Shaping a minibinder against calpastatin

The surface covered by the binder in this work, on calpastatin from Lachnospiraceae, was built from helices and loops. Its helices presented methionines, tyrosines and serine, while a neighbouring loop displayed histidine and tryptophan among charged side chains. All structures and binding effects here were computed, and experiments might tell a different story.

The target sequence was: MEADAMSGLQRFTDAQKMDFDTALAEIRNGRKESHWMWYIFPQLCGLGFSSMSEYYGIKDLKEAEDFLNDPYLGGNLRTISRALLELKTDDPHQVFGSPDDLKLLSCMTLFEAAEGRGGVFTKVIEKYYKGRRDQKTEKMLGRG

The starting binder, 64 residues long, was: QLTPRERAIAELAFLLPVFMRKLGLPLASALAAIDVEEFERLQERARGMSDDEYDAELEKFLRQ

Here is the predicted structure of the unmutated complex.
């Protein structure tokens, strides 16, 4: 189908129109309480095994770049990432619980690779993970 | 504000295409088979679940 590029990112746009405001409010209150991780903090394909993880997996670095360049999706990811920086805690388990806390690292590692270092994604990694990146994501991207 | 039933229906409409693609069932048939009251109860229990746990519970629910 010729609409698959738009349909590809559209899966995120459709989901975020429903849930982004809820996700942002929960993060600002310091704790994820509902189910939105798959499409708010997506990770590279191959890391998750559930139906939603497969459907919302980011295919490659190019799709991550396209996600960031989309004004809605990129803007939302940066906004919610800044909200994480504003929390007093630095413990991702307190905010997300297990294993969603590990998905945040995978997401931040991927989008840092897409954007470059020094931005909001780098700052989340430094704050919540002491600068340690997700090694599985780096290996899949060929960064070692 | 959505009632619990309205929220359940909206979430089902959102989630079903994801799972119907995986299960190979037409959406209309799945909607006809779903007990919305049971889904509402699942959503209440789900508040404490991780996303992976909820995904697994949704898959079990929809395979019935």
């Amino acid at each position: 189908m010729e609409a698959d590029a738009m349909s590809g990112l559209q899966r995120f746009t459709d989901a975020q129109k429903m849930d982004f405001d809820t996700a942002l409010a929960e993060i600002r209150n310091g704790r994820k309480e509902s189910h939105w991780m798959w499409y708010i903090f997506p990770q590279l394909c191959g890391l998750g095994f559930s139906s939603m993880s497969e459907y919302y997996g980011i295919k490659d670095l190019k799709e991550a770049e396209d996600f960031l360049n989309d004004p809605y999706l990129g803007g939302n990811l940066r906004t919610i990432s800044r909200a994480l920086l504003e929390l007093k805690t630095d413990d991702p388990h307190q905010v997300f619980g297990s294993p969603d806390d590990l998905k945040l690292l995978s997401c931040m590692t991927l989008f840092e690779a897409a954007e470059g270092r020094g931005g909001v994604f780098t700052k989340v990694i430094e704050k919540y993970y002491k600068g340690r990146r997700d090694q599985k994501t780096e290996k899949m991207l060929g960064r070692g | 504000q959505l009632t619990p039933r309205e929220r359940a229906i909206a979430e089902l409409a959102f989630l079903l295409p994801v799972f119907m693609r995986k299960l190979g069932l037409p959406l209309a048939s799945a909607l006809a088979a779903i007990d919305v009251e049971e889904f509402e109860r699942l959503q209440e229990r789900a508040r404490g679940m991780s996303d992976d746990e909820y995904d697994a519970e949704l898959e079990k629910f929809l395979r019935q």

From the binder's first helix, Phe14 lay against the target's Ala15, Met18 and Tyr39, while Leu15, Val18 and Phe19 gathered around target Met52. From its fourth helix, Asp51 and Asp52 formed salt bridges with target Lys32 and Lys103, respectively. Each trial modified the best design so far, called the reference, and was judged against it.

In the first trial, incorporating V18L/E59R was predicted to reduce affinity. Binder Val18 had nestled against target Ser51, Met52 and Tyr55, whereas Glu59 only grazed Ser51. The variant could not be placed reliably on the target. The longer leucine may have crowded a snug site, though the charge reversal could also have contributed.

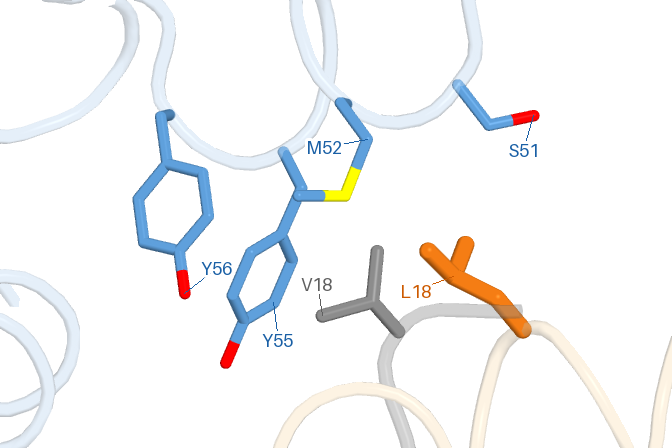
V18L is shown near Ser51, Met52, Tyr55 and Tyr56, with the old side chain gray, the new one orange and target residues blue. Throughout, dashed lines are the polar contacts of just the one model drawn; a bond that most other predictions lack is treated as absent in the text.

For the binder carrying R47H/Y54N, predicted association was disfavored relative to the reference. The binder's loop residue Arg47 had brushed target Glu33 and His35, and Tyr54 in the fourth helix had rested against His35. The new arrangement was uncertain, but a small polar asparagine would plausibly cover that histidine less well than an aromatic ring.

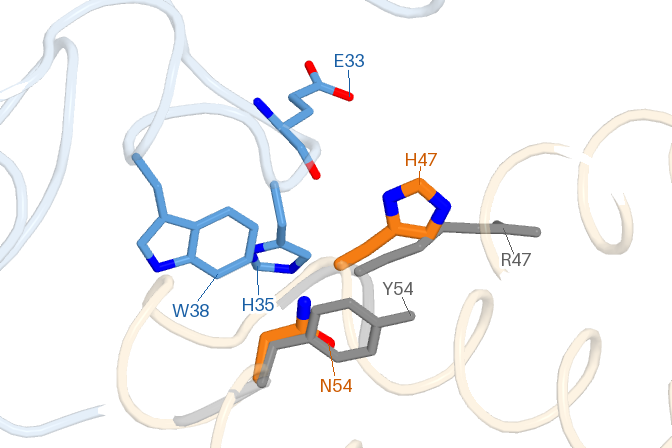
R47H/Y54N is shown with target Glu33, His35 and Trp38.

The M49I/Y54E variant also lost affinity in the prediction, and its position on the target was unresolved. Binder Met49, in the loop before the fourth helix, had only skimmed target His35. Losing the Tyr54 ring was again a possible cause, although a second substitution accompanied it both times.

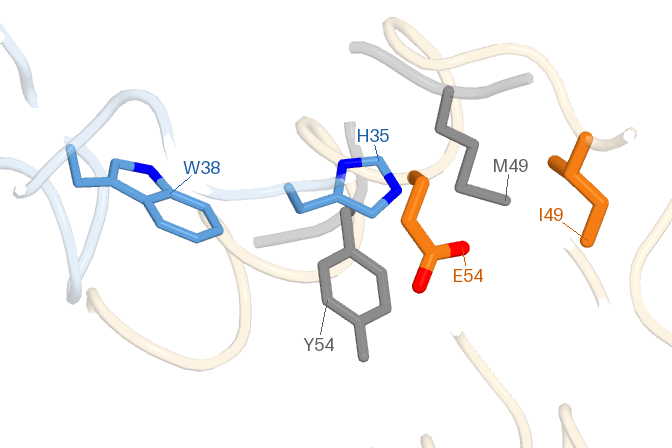
M49I/Y54E, laid onto the reference pose, is shown with target His35 and Trp38.

The F14R/V36P variant showed essentially unchanged predicted binding, so the reference stayed. Binder Arg14 kept phenylalanine's contacts with target Ala15 and Met18, hydrogen bonded to Tyr39 and formed a salt bridge with Asp19. Position 36, in the third helix, made no lasting target contact with either residue, and the backbone of binder Asp51 lost its hydrogen bond to target Asp100. The new polar contacts thus came with no net gain.

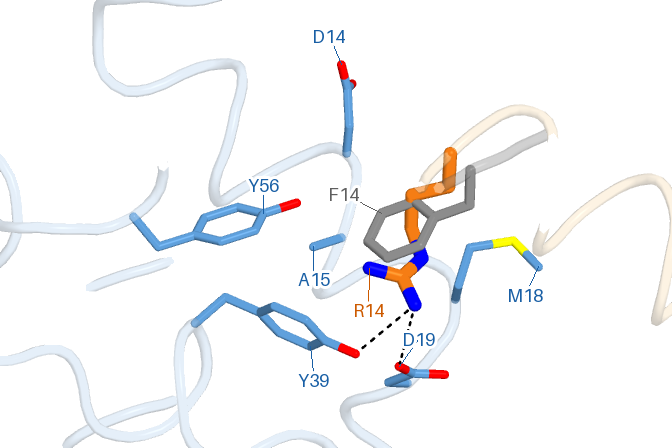
F14R is shown with target Ala15, Met18, Asp19 and Tyr39.

Incorporating L25K/A46M was predicted to boost affinity, and this variant became the reference. Binder position 25, in a loop, stayed clear of the target, and Met46 in the third helix kept alanine's backbone hydrogen bond to target His35. Nearby, binder Gly48 gained a backbone-to-backbone hydrogen bond with target Glu33, while binder Glu11 came close to the similarly charged target Asp19. Neither new side chain explained the gain directly; the loop holding Gly48 may have settled more favorably.

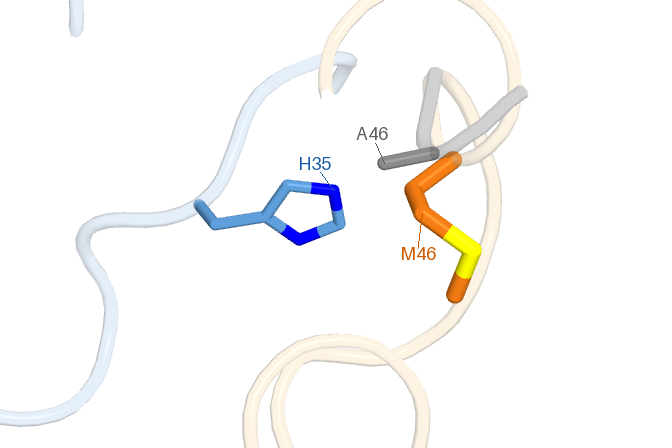
A46M is shown beside target His35.

With R7M/S50D, predicted association was strongly disfavored relative to the reference, and no dependable complex emerged. Binder Arg7, in the first helix, had hydrogen bonded to the backbone of target Met18, which methionine's side chain cannot do. Binder Ser50 had lightly touched target His35, Ser98, Pro99 and Asp100, so an aspartate there may have been repelled by Asp100.

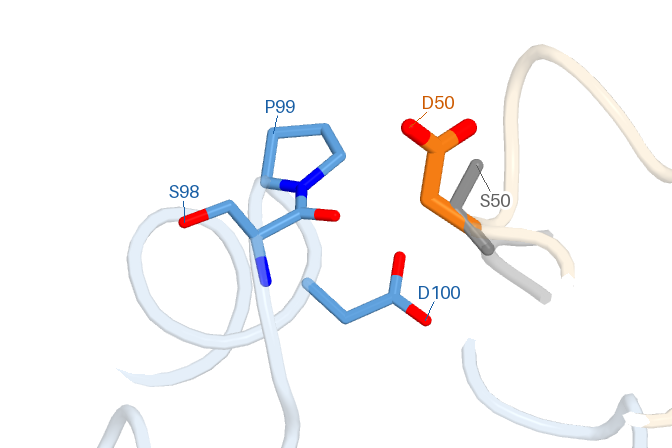
S50D, laid onto the reference pose, is shown with target Ser98, Pro99 and Asp100.

The D51N/E59D variant lost predicted affinity and had no well-defined placement. Besides its salt bridge to target Lys32, binder Asp51 had hydrogen bonded to His35 and the backbones of Trp36 and Met37, and lain against Trp38. Asparagine has a similar shape but no charge, which probably weakened this network despite easing repulsion from Asp100. Shortening the peripheral Glu59 seemed a less likely cause.

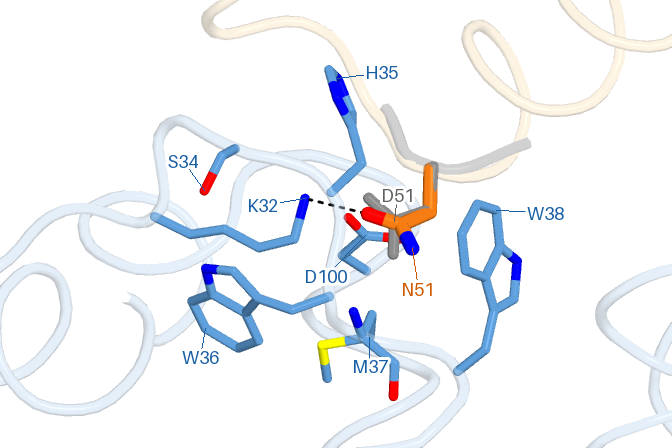
D51N is shown with target Lys32, His35, Trp36, Met37, Trp38 and Asp100.

The L15F/F19M variant showed sharply reduced binding in the prediction. Binder Leu15 and Phe19 had both pressed against target Met52, with Phe19 also meeting Ser51. Both replacements were hydrophobic, yet the complex could no longer be modelled with confidence, suggesting that this patch depended on shape as well as nonpolar character.

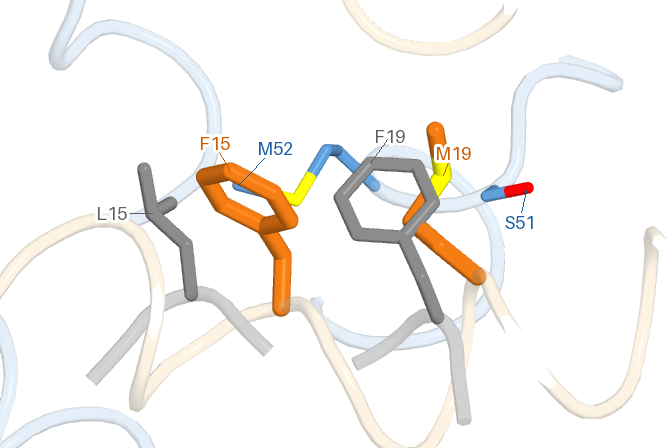
L15F/F19M is shown with target Ser51 and Met52.

Incorporating R7A/F19Y was expected to reduce affinity. Binder Ala7 lost arginine's hydrogen bond to the target Met18 backbone, while Tyr19 still lay against Ser51 and Met52. Binder Lys22 lost its hydrogen bond to target Ser51, although Asp55 gained contact with target Trp38 and Glu11 moved away from target Asp19. The lost hydrogen bonds may have outweighed those changes.

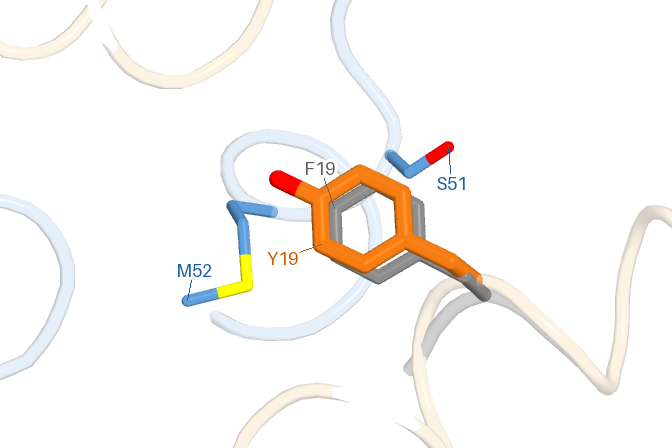
F19Y is shown with target Ser51 and Met52.

For the binder carrying R7G/L15V, computed association was less favorable than for the reference. Binder Gly7 lost the link to target Met18, and the shorter Val15 scarcely reached Met52. Glycine also tends to destabilize helices. Every replacement of Arg7 had accompanied a setback, though none was tested alone.

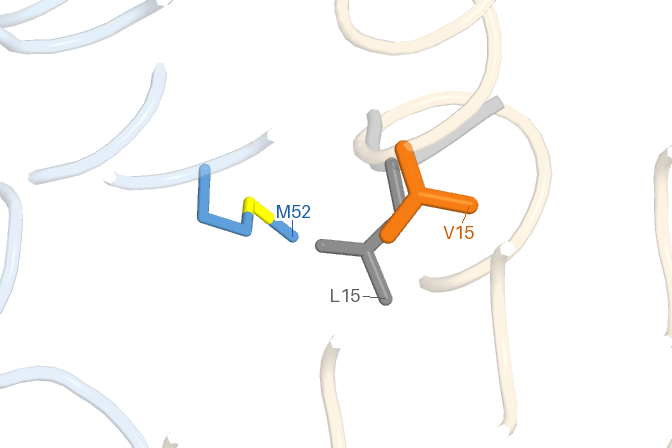
L15V is shown beside target Met52.

The V18N/Y54L variant suffered a large predicted loss of affinity, leaving its binding geometry in doubt. Asparagine put a polar amide where binder Val18 had met target Met52 and Tyr55. Leucine removed the Tyr54 ring, which in this reference lay against both His35 and Trp38 of the target. Either change could have loosened its part of the interface.

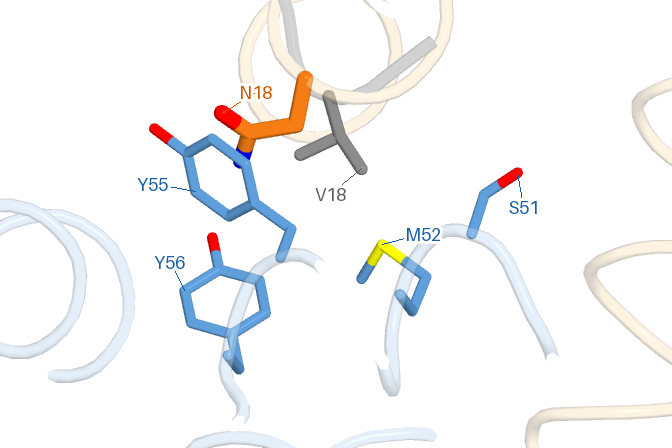
V18N, laid onto the reference pose, is shown with target Ser51, Met52, Tyr55 and Tyr56.

The E11W/G48I variant showed greatly reduced predicted binding, with no trustworthy pose. Tryptophan removed the charge of binder Glu11 near target Asp19, but added considerable bulk to the first helix. Binder Gly48 had supplied the backbone hydrogen bond to target Glu33, and branched isoleucine may have been unable to adopt the loop conformation that glycine allowed.

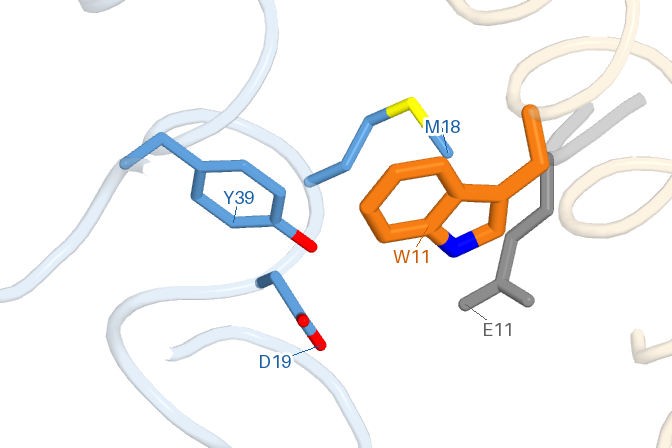
E11W is shown with target Met18, Asp19 and Tyr39.

Incorporating F14T/M49E was predicted to leave affinity about the same, and the reference was retained. Binder Thr14 still touched target Ala15 but gave up Tyr39, while Glu49, like methionine, only brushed Lys32 and His35. Binder Asp51 lost its side-on contact with target Met37. Together with the arginine variant, this suggested that position 14 did not need an aromatic ring.

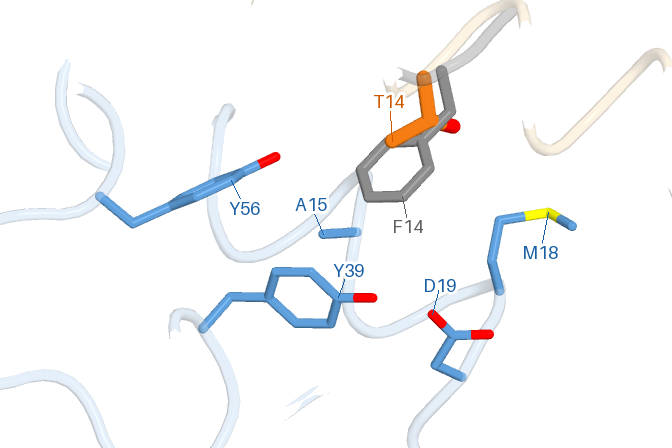
F14T is shown with target Ala15, Met18, Asp19 and Tyr39.

For the M49T/D51I binder, modelled association was heavily disfavored relative to the reference, and no reliable pose was found. Binder Met49 had made only glancing contacts, so suspicion fell mainly on position 51. Isoleucine's side chain could neither pair with target Lys32 nor accept hydrogen bonds from the His35 loop.

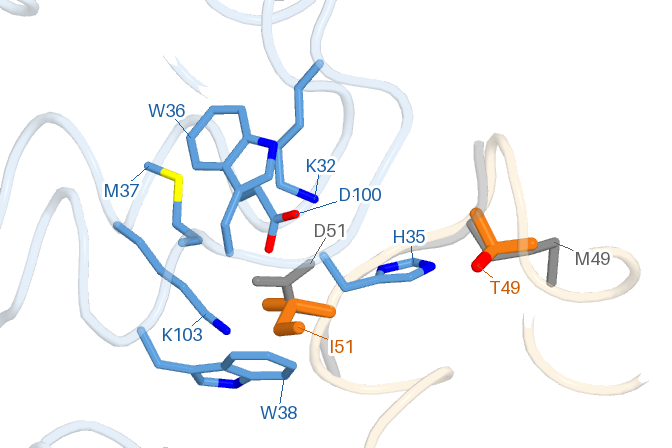
M49T/D51I, laid onto the reference pose, is shown with target Lys32, His35, Trp36, Met37, Trp38 and Asp100.

The F19W/R47I variant lost much of its predicted affinity and could not be positioned with assurance. Tryptophan may have been too large for the place binder Phe19 occupied against target Ser51 and Met52. Isoleucine, meanwhile, removed the positive charge of binder Arg47, which had hovered near target Glu26 and Glu33.

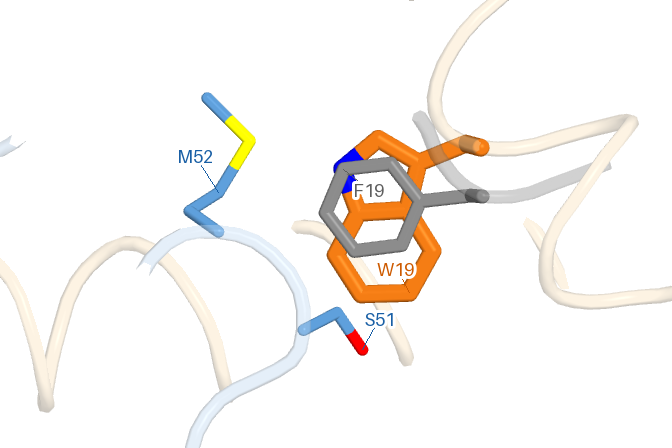
F19W is shown with target Ser51 and Met52.

The S29E/D55E variant showed greatly improved predicted binding and became the reference. Binder position 29, in the second helix, had no stable target contact before or after. In the fourth helix, Asp55 had hydrogen bonded to target Ser50 and the Met52 backbone; Glu55 kept those bonds and also reached Trp38 and the Ser51 backbone. Binder Arg47 gained a salt bridge with target Glu26, while Asp51 lost its bond to the target Trp36 backbone. Glutamate's extra reach at position 55 was the likeliest explanation, though it was not isolated.

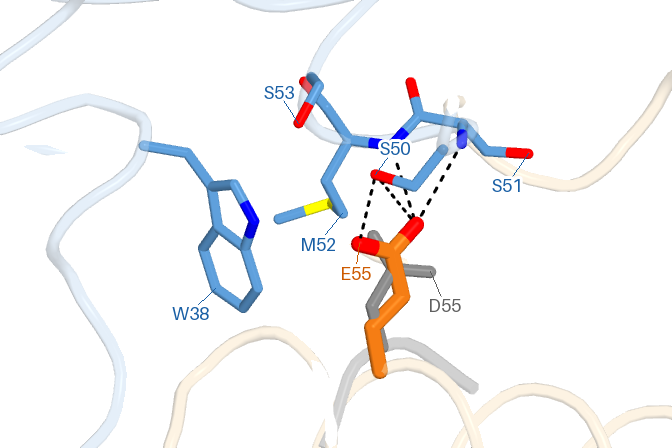
D55E is shown with target Trp38, Ser50, Ser51 and Met52.

Incorporating E11M/M20I was predicted to raise affinity, and the pair was carried forward. Binder Met11 only grazed target Asp19, replacing the negative charge that had sat beside it. Position 20, also in the first helix, remained without a persistent target contact, and binder Leu2 came to rest on target Met18. Relief of repulsion may have helped, with a flexible side chain perhaps fitting more easily than the earlier tryptophan.

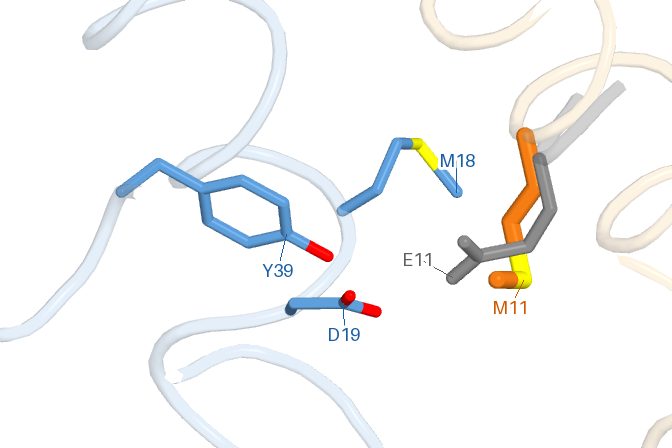
E11M is shown with target Met18, Asp19 and Tyr39.

That design was the best overall. It carried E11M/M20I/L25K/S29E/A46M/D55E, had a confidently modelled interface, and was predicted to bind far better than the starting binder.

Its sequence was: QLTPRERAIAMLAFLLPVFIRKLGKPLAEALAAIDVEEFERLQERMRGMSDDEYEAELEKFLRQ

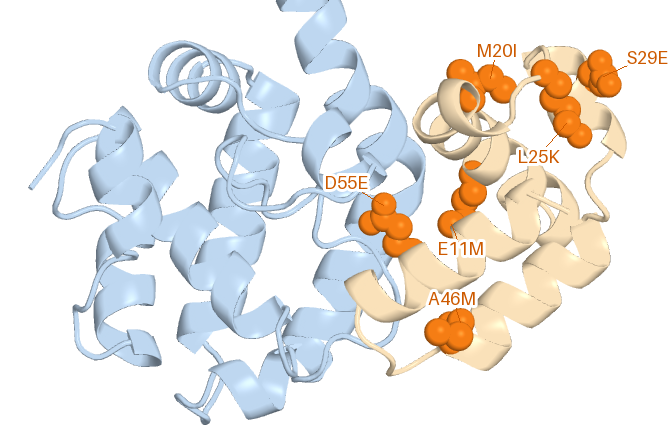
The final complex is shown with the target pale blue, the binder pale orange and side chains that differ from the start as orange spheres.

Taken together, the predictions favored two main anchors, with the caution that every substitution was tested in a pair. One was a closely fitted hydrophobic group of binder Leu15, Val18 and Phe19 around target Met52, flanked by Lys22 bonding to target Ser51. The other was the binder's fourth helix, with negatively charged Asp51 engaging target Lys32 and the His35 loop, Asp52 paired with Lys103, aromatic Tyr54 against His35 and Trp38, and the longer acid Glu55 reaching Ser50 and the backbone beyond it.

Around these anchors, the predictions favored keeping binder Arg7 by target Met18, Arg47 and Gly48 by target Glu33, and a flexible, uncharged side chain at position 11 near target Asp19. Binder positions 14 and 49 appeared more tolerant. They argued against resizing or adding polarity to the hydrophobic group, neutralizing Asp51, removing the Tyr54 ring, putting bulk at position 48, or adding an acid at position 50 beside target Asp100.